Client: How does a binder grip exposed strands, where backbone groups that need hydrogen bonds lie beside greasy and charged side chains? My target is a bacterial clan AA aspartic protease.

Target sequence: MMTGVVNAALEASLRLSVEDTHGQVHEVEVILDTGFNGFLPLSSTVIGTLGLPWLYRQQGQLADGNLRVLDVFAASILWDGQRRTVEVEALDAQPLIGMALMRGYELRVHVQPGGVVTIAAVP

Starting minibinder, 69 residues: GPLVEEAPGVWRLTEDMTVRLVRMPDGSYRLKVKRRIRHGDRSTYEYGVAPRPTLAEAMARLRLLHAAA

The two are predicted to dock like this:
């Protein structure tokens, strides 16, 4: 079971343990986003600071015809007491975690400032 | 899931994701990633590429892709 807190902006926040290239653990504050179906978008600055290994370059096309090029990295994280390797999209925005990372877990949020966030494995 | 070589130089990482290893004319290697995105009965595809200087580096990258898949 993992716990977090609802901040003053009514965002469900969690501190996530992310390993750097030397195996040292860093705490990254992330916002839970049930509207995002991916894993763990991080900024290029955070990726560079942690020395995360590059995996591949992805190219996608948006509905409006615009091309999007994404660099994808790998991270080892501590998730519910277990080490887990996940893809990291390089996006210059605040760190998030999405539905793909939370798959198999129940998310409970008391939606008020200082409210408890709970993430527990579905039995 | 297991890393399965479903054809020479083609590995299946998941039901929806394959990686093809290509040796380039200059002796370097390229991993070509193909990921299927399902939309009910229809599919679209995402493509990625990872050029690597040696076979050993390409195989190490393939193992990392598999771990993250």
């Amino acid at each position: 079971m993992m716990t977090g807190v609802v901040n003053a902006a009514l965002e469900a926040s969690l501190r996530l343990s992310v390993e750097d290239t030397h195996g040292q653990v860093h705490e990254v504050e992330v916002i839970l986003d049930t509207g995002f179906n991916g894993f763990l978008p991080l900024s290029s600055t955070v990726i560079g600071t942690l020395g995360l290994p590059w995996l591949y370059r992805q190219q996608g096309q948006l509905a409006d015809g615009n091309l999007r090029v994404l660099d994808v990295f790998a991270a080892s994280i501590l998730w519910d007491g277990q080490r887990r390797t996940v893809e990291v999209e390089a996006l210059d925005a605040q760190p998030l975690i999405g539905m793909a990372l939370m798959r198999g877990y129940e998310l409970r949020v008391h939606v008020q400032p200082g409210g408890v966030v709970t993430i527990a494995a579905v039995p | 899931g297991p890393l399965v070589e479903e054809a020479p130089g083609v590995w299946r990482l998941t039901e929806d994701m394959t990686v093809r290893l290509v040796r380039m004319p200059d002796g370097s290697y390229r991993l070509k990633v193909k990921r299927r995105i399902r939309h009910g009965d229809r599919s679209t595809y995402e493509y990625g590429v990872a050029p690597r200087p040696t076979l050993a580096e390409a195989m190490a990258r393939l193992r990392l892709l598999h771990a993250a898949a």

Consultant: This design pairs a strand with the target's, backbone to backbone, and lays a helix against target Leu55 and its neighbours. All structures and binding changes here are computed predictions, not measurements. Each trial mutates the incumbent, the best binder so far.

Client: Should V33M+A50G+A68G be considered a gain-of-binding variant?

Consultant: No, predicted binding falls sharply, and no reliable complex emerges. In the incumbent, Val33 and Ala50 meet target Tyr56, while Ala68 meets target Thr85 and Val86. Glycines remove packing surface and loosen the backbone, but no single mutation can be blamed.

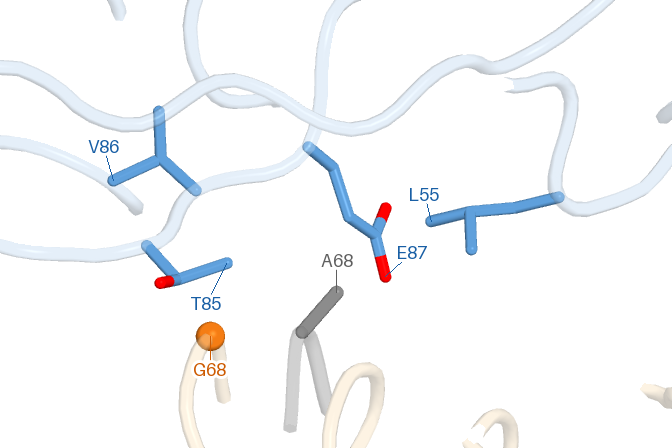
A68G, with the old side chain gray, the new residue orange, and target Leu55, Thr85, Val86 and Glu87 blue. Dashes in these pictures mark polar contacts in a single prediction; some don't hold up in repeat predictions, and the text doesn't count them.

Client: Summarise the binding consequence of R35A.

Consultant: Greatly reduced predicted binding, with no dependable pose. Binder Arg35 hydrogen-bonds to target Tyr56 and forms a salt bridge with target Glu87. Alanine can do neither.

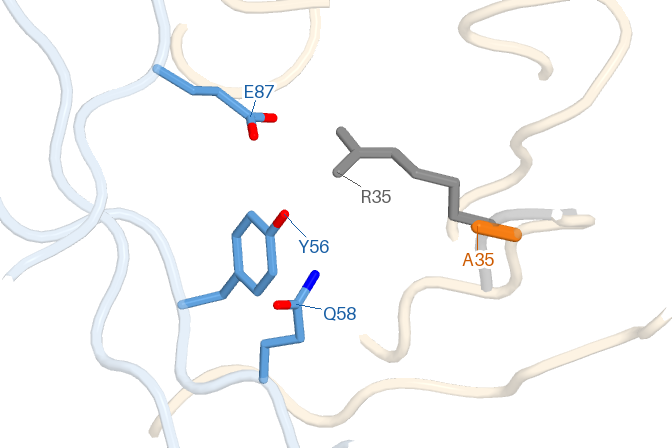
R35A overlaid on the incumbent's pose, with target Tyr56, Gln58 and Glu87.

Client: Is R35K+R61K+A68S better, worse or the same?

Consultant: Far worse in the model, which cannot place it reliably. Lysine keeps the charge but may not reproduce the hydrogen bonds from binder Arg35 to target Tyr56, or binder Arg61 to target Trp54's backbone. The serine could also contribute.

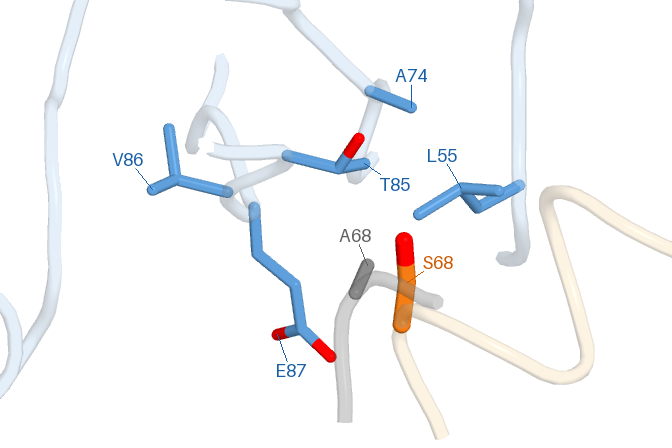
A68S beside target Leu55, Ala74, Thr85, Val86 and Glu87.

Client: True or false: R35N changes binding very little.

Consultant: False; predicted binding deteriorates greatly, leaving the pose uncertain. Asparagine can hydrogen-bond, but is short and neutral. Engaging target Tyr56 and Glu87 together probably takes arginine's reach and charged, branching tip.

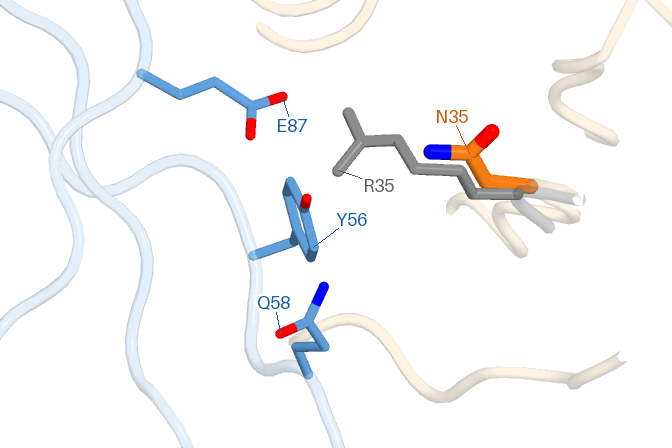
R35N overlaid on the incumbent's pose, with target Tyr56, Gln58 and Glu87.

Client: With R61Q, does the binder become less sticky?

Consultant: No, it is predicted to be far stickier, and becomes the incumbent. Arginine lies against target Trp54 and Leu55, bonding only to the former's backbone. Glutamine hydrogen-bonds to both backbones, although binder Leu64 loses contact with target Ala74. A more compact, neutral amide seems to suit this exposed backbone.

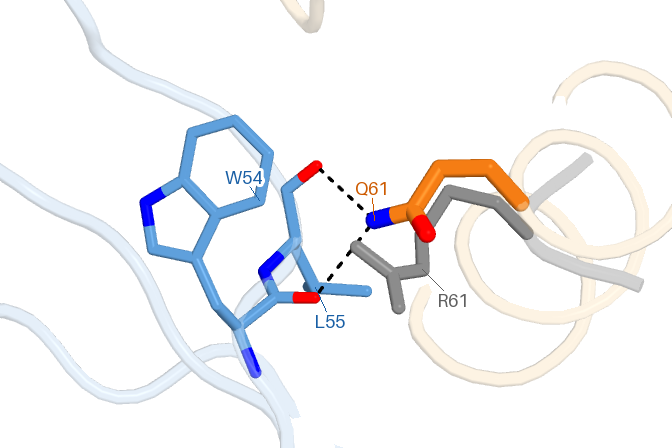
R61Q beside target Trp54 and Leu55.

Client: Does Q61M count as a gain of binding?

Consultant: No, it brings a large predicted loss and no trustworthy pose. Methionine is similar in length but lacks the amide, suggesting that glutamine's hydrogen bonds matter more than its bulk.

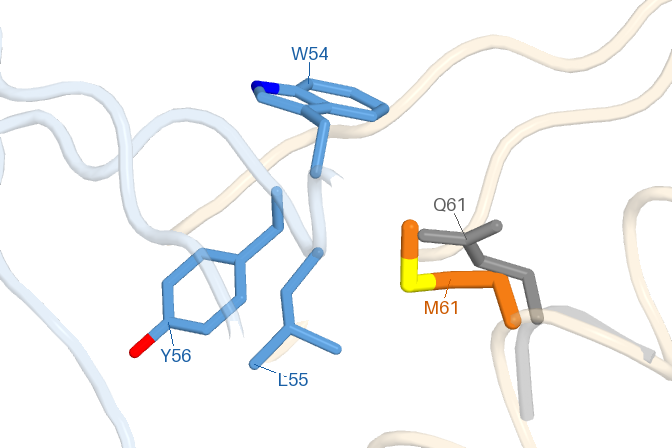
Q61M overlaid on the incumbent's pose, with target Trp54, Leu55 and Tyr56.

Client: What is the binding consequence of M17N?

Consultant: Much weaker predicted binding, with no settled pose. Binder Met17 only grazes target Glu87, so its contacts don't explain this. Perhaps it supports the binder's own fold.

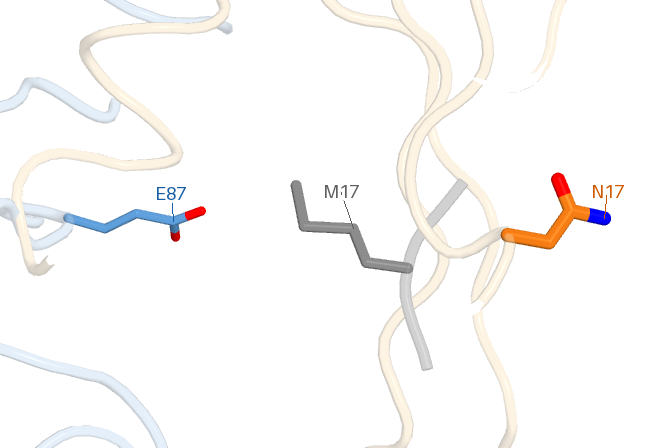
M17N overlaid on the incumbent's pose, with target Glu87.

Client: Is E46T+P51D+A67S better, worse or the same?

Consultant: Better by prediction, so all three carry forward. Binder Thr46 keeps the hydrogen bond to target Gln58 but gives up glutamate's salt bridge to target Arg68. Binder positions 51 and 67 still just brush target Trp54 and Thr85, respectively. These contacts leave the gain unexplained, though threonine generally suits strands.

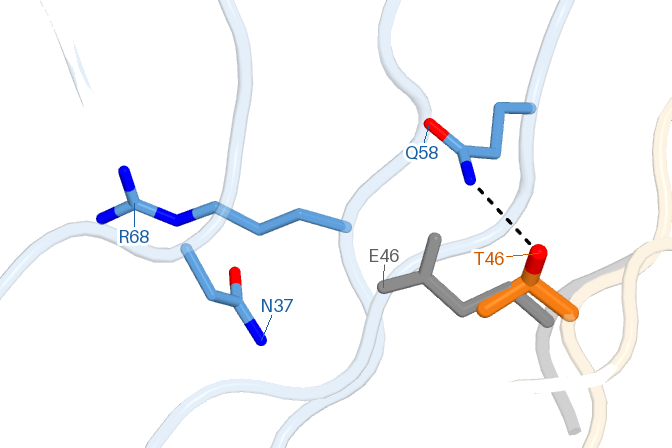
E46T beside target Asn37, Gln58 and Arg68.

Client: True or false: S67A changes binding very little.

Consultant: True, as modelled, so Ser67 stays. Either residue hardly reaches target Thr85, and binder Thr46 gains packing against target Gln58 without evident benefit. The previous gain therefore probably comes from E46T, P51D or both.

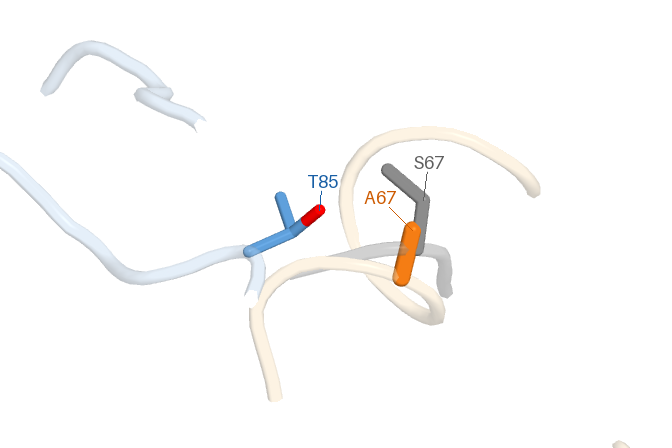
S67A beside target Thr85.

Client: Does G48V+L64W+S67A make the binder less sticky?

Consultant: Yes, far less in the prediction, with no credible pose. Binder Gly48 skims the target's strand, and binder Leu64 rests on target Pro53 and Leu55. Since S67A alone is neutral, added bulk at 48 or 64 is the likelier cause.

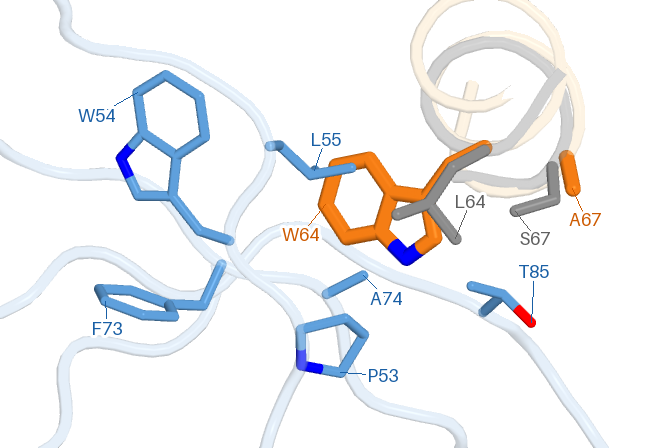
L64W+S67A overlaid on the incumbent's pose, with target Pro53, Leu55, Ala74 and Thr85.

Client: Is A50L a gain-of-binding variant?

Consultant: No, predicted binding drops steeply. Leucine touches target Trp54 and Tyr56 just as alanine does, and binder Thr46 adds packing against target Gln58, so the contacts offer no clear cause. The space beside those rings may suit only a small side chain.

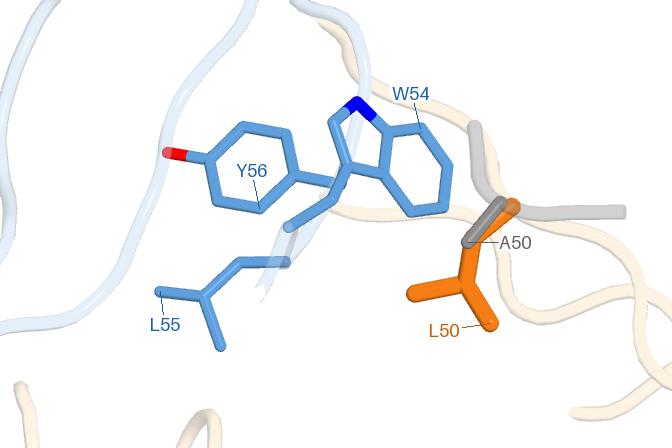
A50L beside target Trp54, Leu55 and Tyr56.

Client: Summarise the effect of V33L+A50F+A68T.

Consultant: Greatly reduced predicted binding, without a reliable pose. Binder positions 33 and 50 both adjoin target Tyr56, and all three residues grow. Crowding at 50 would agree with A50L, but this trial doesn't isolate it.

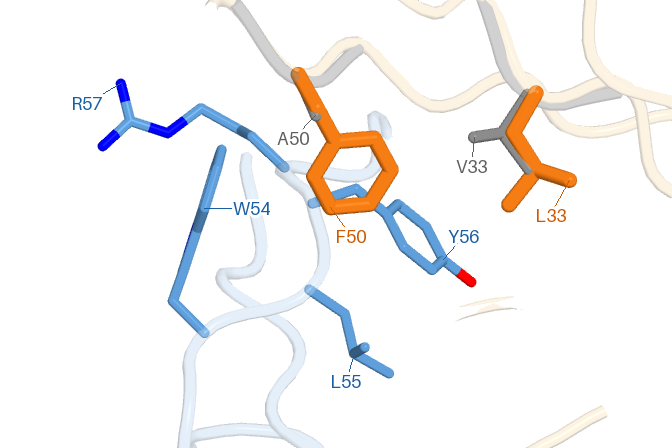
V33L+A50F overlaid on the incumbent's pose, with target Trp54, Leu55, Tyr56 and Arg57.

Client: How does T46S+G48Y+V49E compare with the incumbent?

Consultant: It is predicted to bind far worse. Binder Tyr48 gains packing along target Tyr56 to Gln58, and binder Glu49 keeps the backbone bond to target Arg57. However, binder Ser46 loses the hydrogen bond to target Gln58, and binder Tyr47 its backbone bond to target Gln59. Extra packing apparently cannot make up for frayed strand pairing.

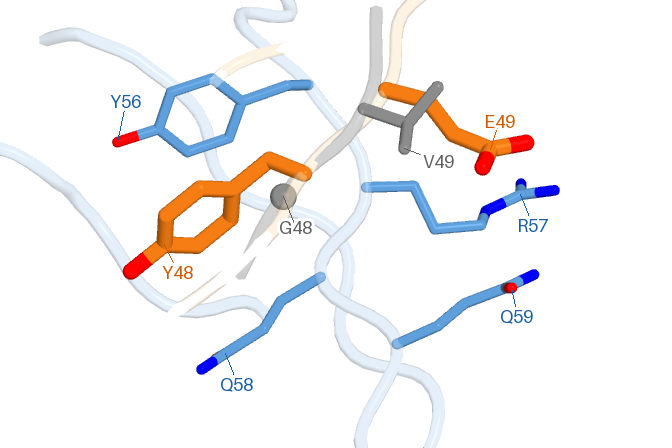
G48Y+V49E beside target Tyr56, Arg57, Gln58 and Gln59.

Client: True or false: L65I makes little difference.

Consultant: False; predicted binding improves, and Ile65 joins the incumbent. Both isomers contact target Leu55 and Tyr56, but now binder Met17 also settles against target Tyr56, and binder Thr46 against target Gln58. Moving the branch point may let the surfaces fit more closely.

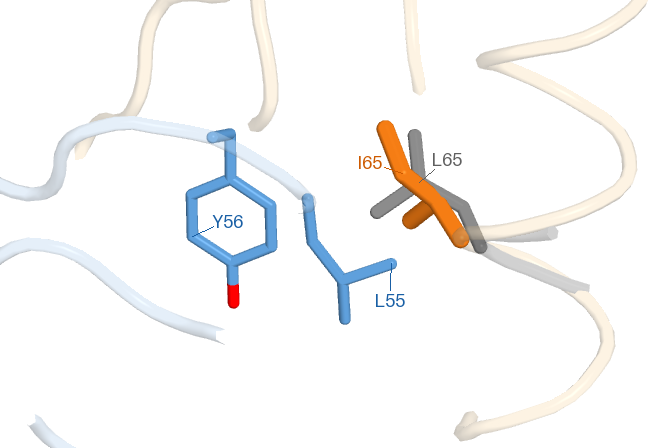
L65I beside target Leu55 and Tyr56.

Client: With T46Y+V49Q+Q61R, is the binder less sticky?

Consultant: Yes, much less, by prediction. Binder Tyr46 lies against target Gln58 and Gly60 but loses threonine's hydrogen bond, while binder Gln49 preserves strand pairing. Binder Arg61 bonds to the backbones of both target Trp54 and Leu55 here, so any cost of restoring it must lie elsewhere, perhaps in size or charge. The effects cannot be separated.

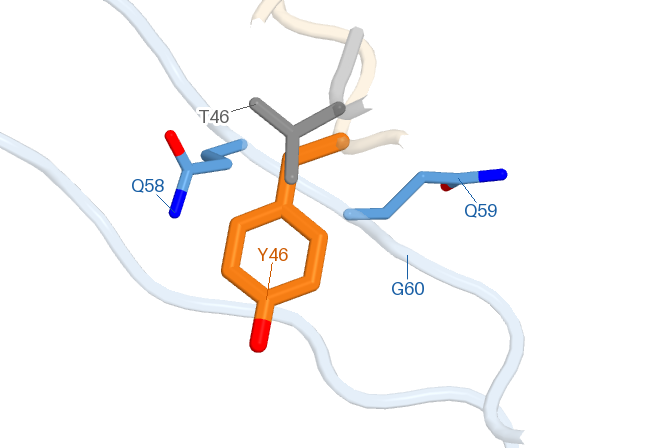
T46Y beside target Gln58, Gln59 and Gly60.

Client: Should A68S be considered a gain of binding?

Consultant: No, it loses binding in the model. Both residues touch target Val86, so the contact survives. Serine's polarity or weaker helix preference may be responsible.

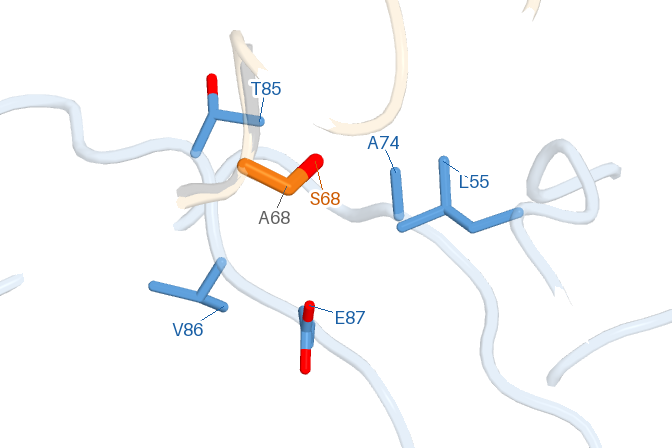
A68S beside target Leu55, Ala74, Thr85, Val86 and Glu87.

Client: Summarise the consequence of Q61N+S67E+A68V.

Consultant: Reduced predicted binding. Binder Glu67 gains a hydrogen bond to target Thr85 and binder Val68 packs more widely, but the shorter Asn61 bonds only to target Leu55's backbone. Target Tyr56 also loses its bond to binder Arg35 and packing with binder Met17, and binder Thr46 no longer packs against target Gln58. These losses plausibly outweigh the additions.

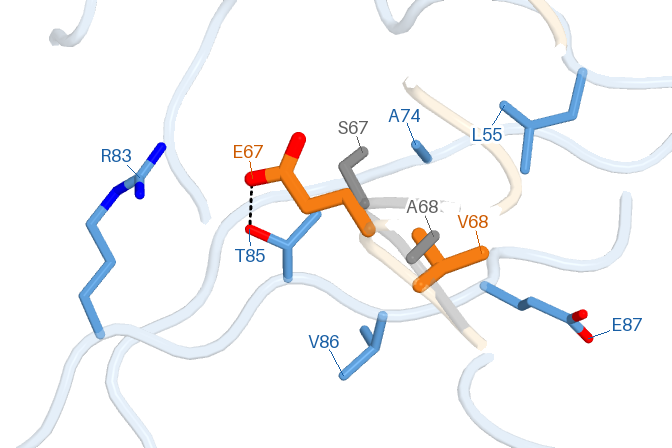
S67E+A68V beside target Leu55, Arg83, Thr85, Val86 and Glu87.

Client: Is V33I better, worse or the same?

Consultant: About the same in predicted binding, so Val33 stays. Isoleucine still meets target Tyr56, while binder Met17 loses its packing there. The extra carbon seems tolerated.

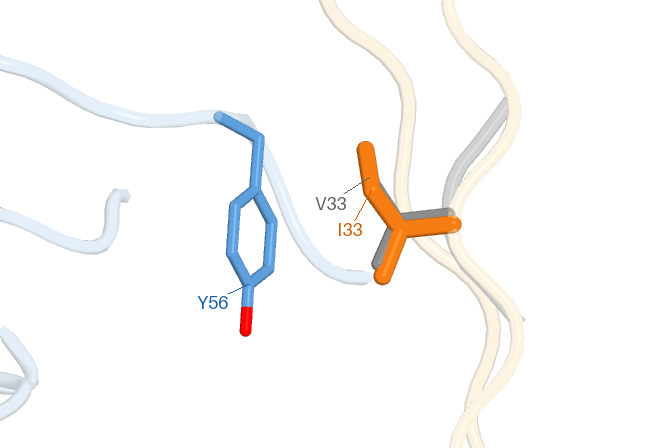
V33I beside target Tyr56.

Client: Which design is best overall?

Consultant: The one carrying E46T+P51D+R61Q+L65I+A67S. It is predicted to bind far better than the start, with a confidently modelled interface.

Final sequence: GPLVEEAPGVWRLTEDMTVRLVRMPDGSYRLKVKRRIRHGDRSTYTYGVADRPTLAEAMAQLRLIHSAA

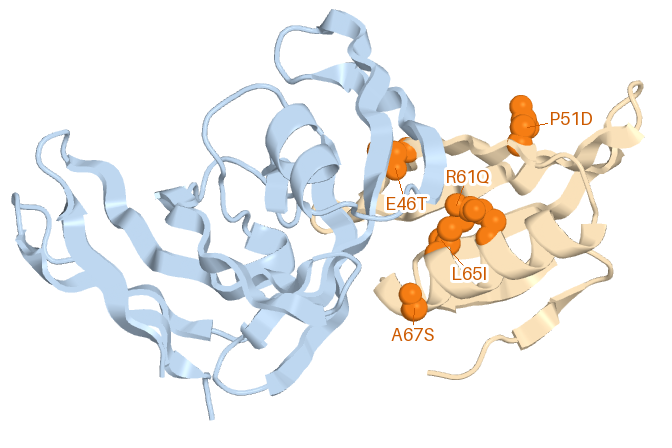
The final complex, target pale blue and binder pale orange, with side chains that differ from the start as orange spheres.

Client: What does this target want from a binder?

Consultant: The predictions favor intact strand pairing, from binder Tyr47 and Val49 to target Gln59 and Arg57, supported by well-placed polar side chains. Those are binder Arg35 for target Tyr56 and Glu87, binder Gln61 for the backbone of target Trp54 and Leu55, and a hydrogen-bonding residue such as binder Thr46 for target Gln58.

Around target Pro53 to Tyr56, they favor closely fitted nonpolar residues on the binder: Met17, valine or isoleucine at 33, Ala50, Leu64 and Ile65. Alanine also suits binder position 68, against target Val86.

They disfavor shortening binder Arg35, replacing the glutamine at 61, enlarging Ala50, or making 17 or 68 polar. Bulk at binder Gly48 also looks risky, though it appears only alongside other mutations. Added contact is not expected to pay when it costs existing hydrogen bonds.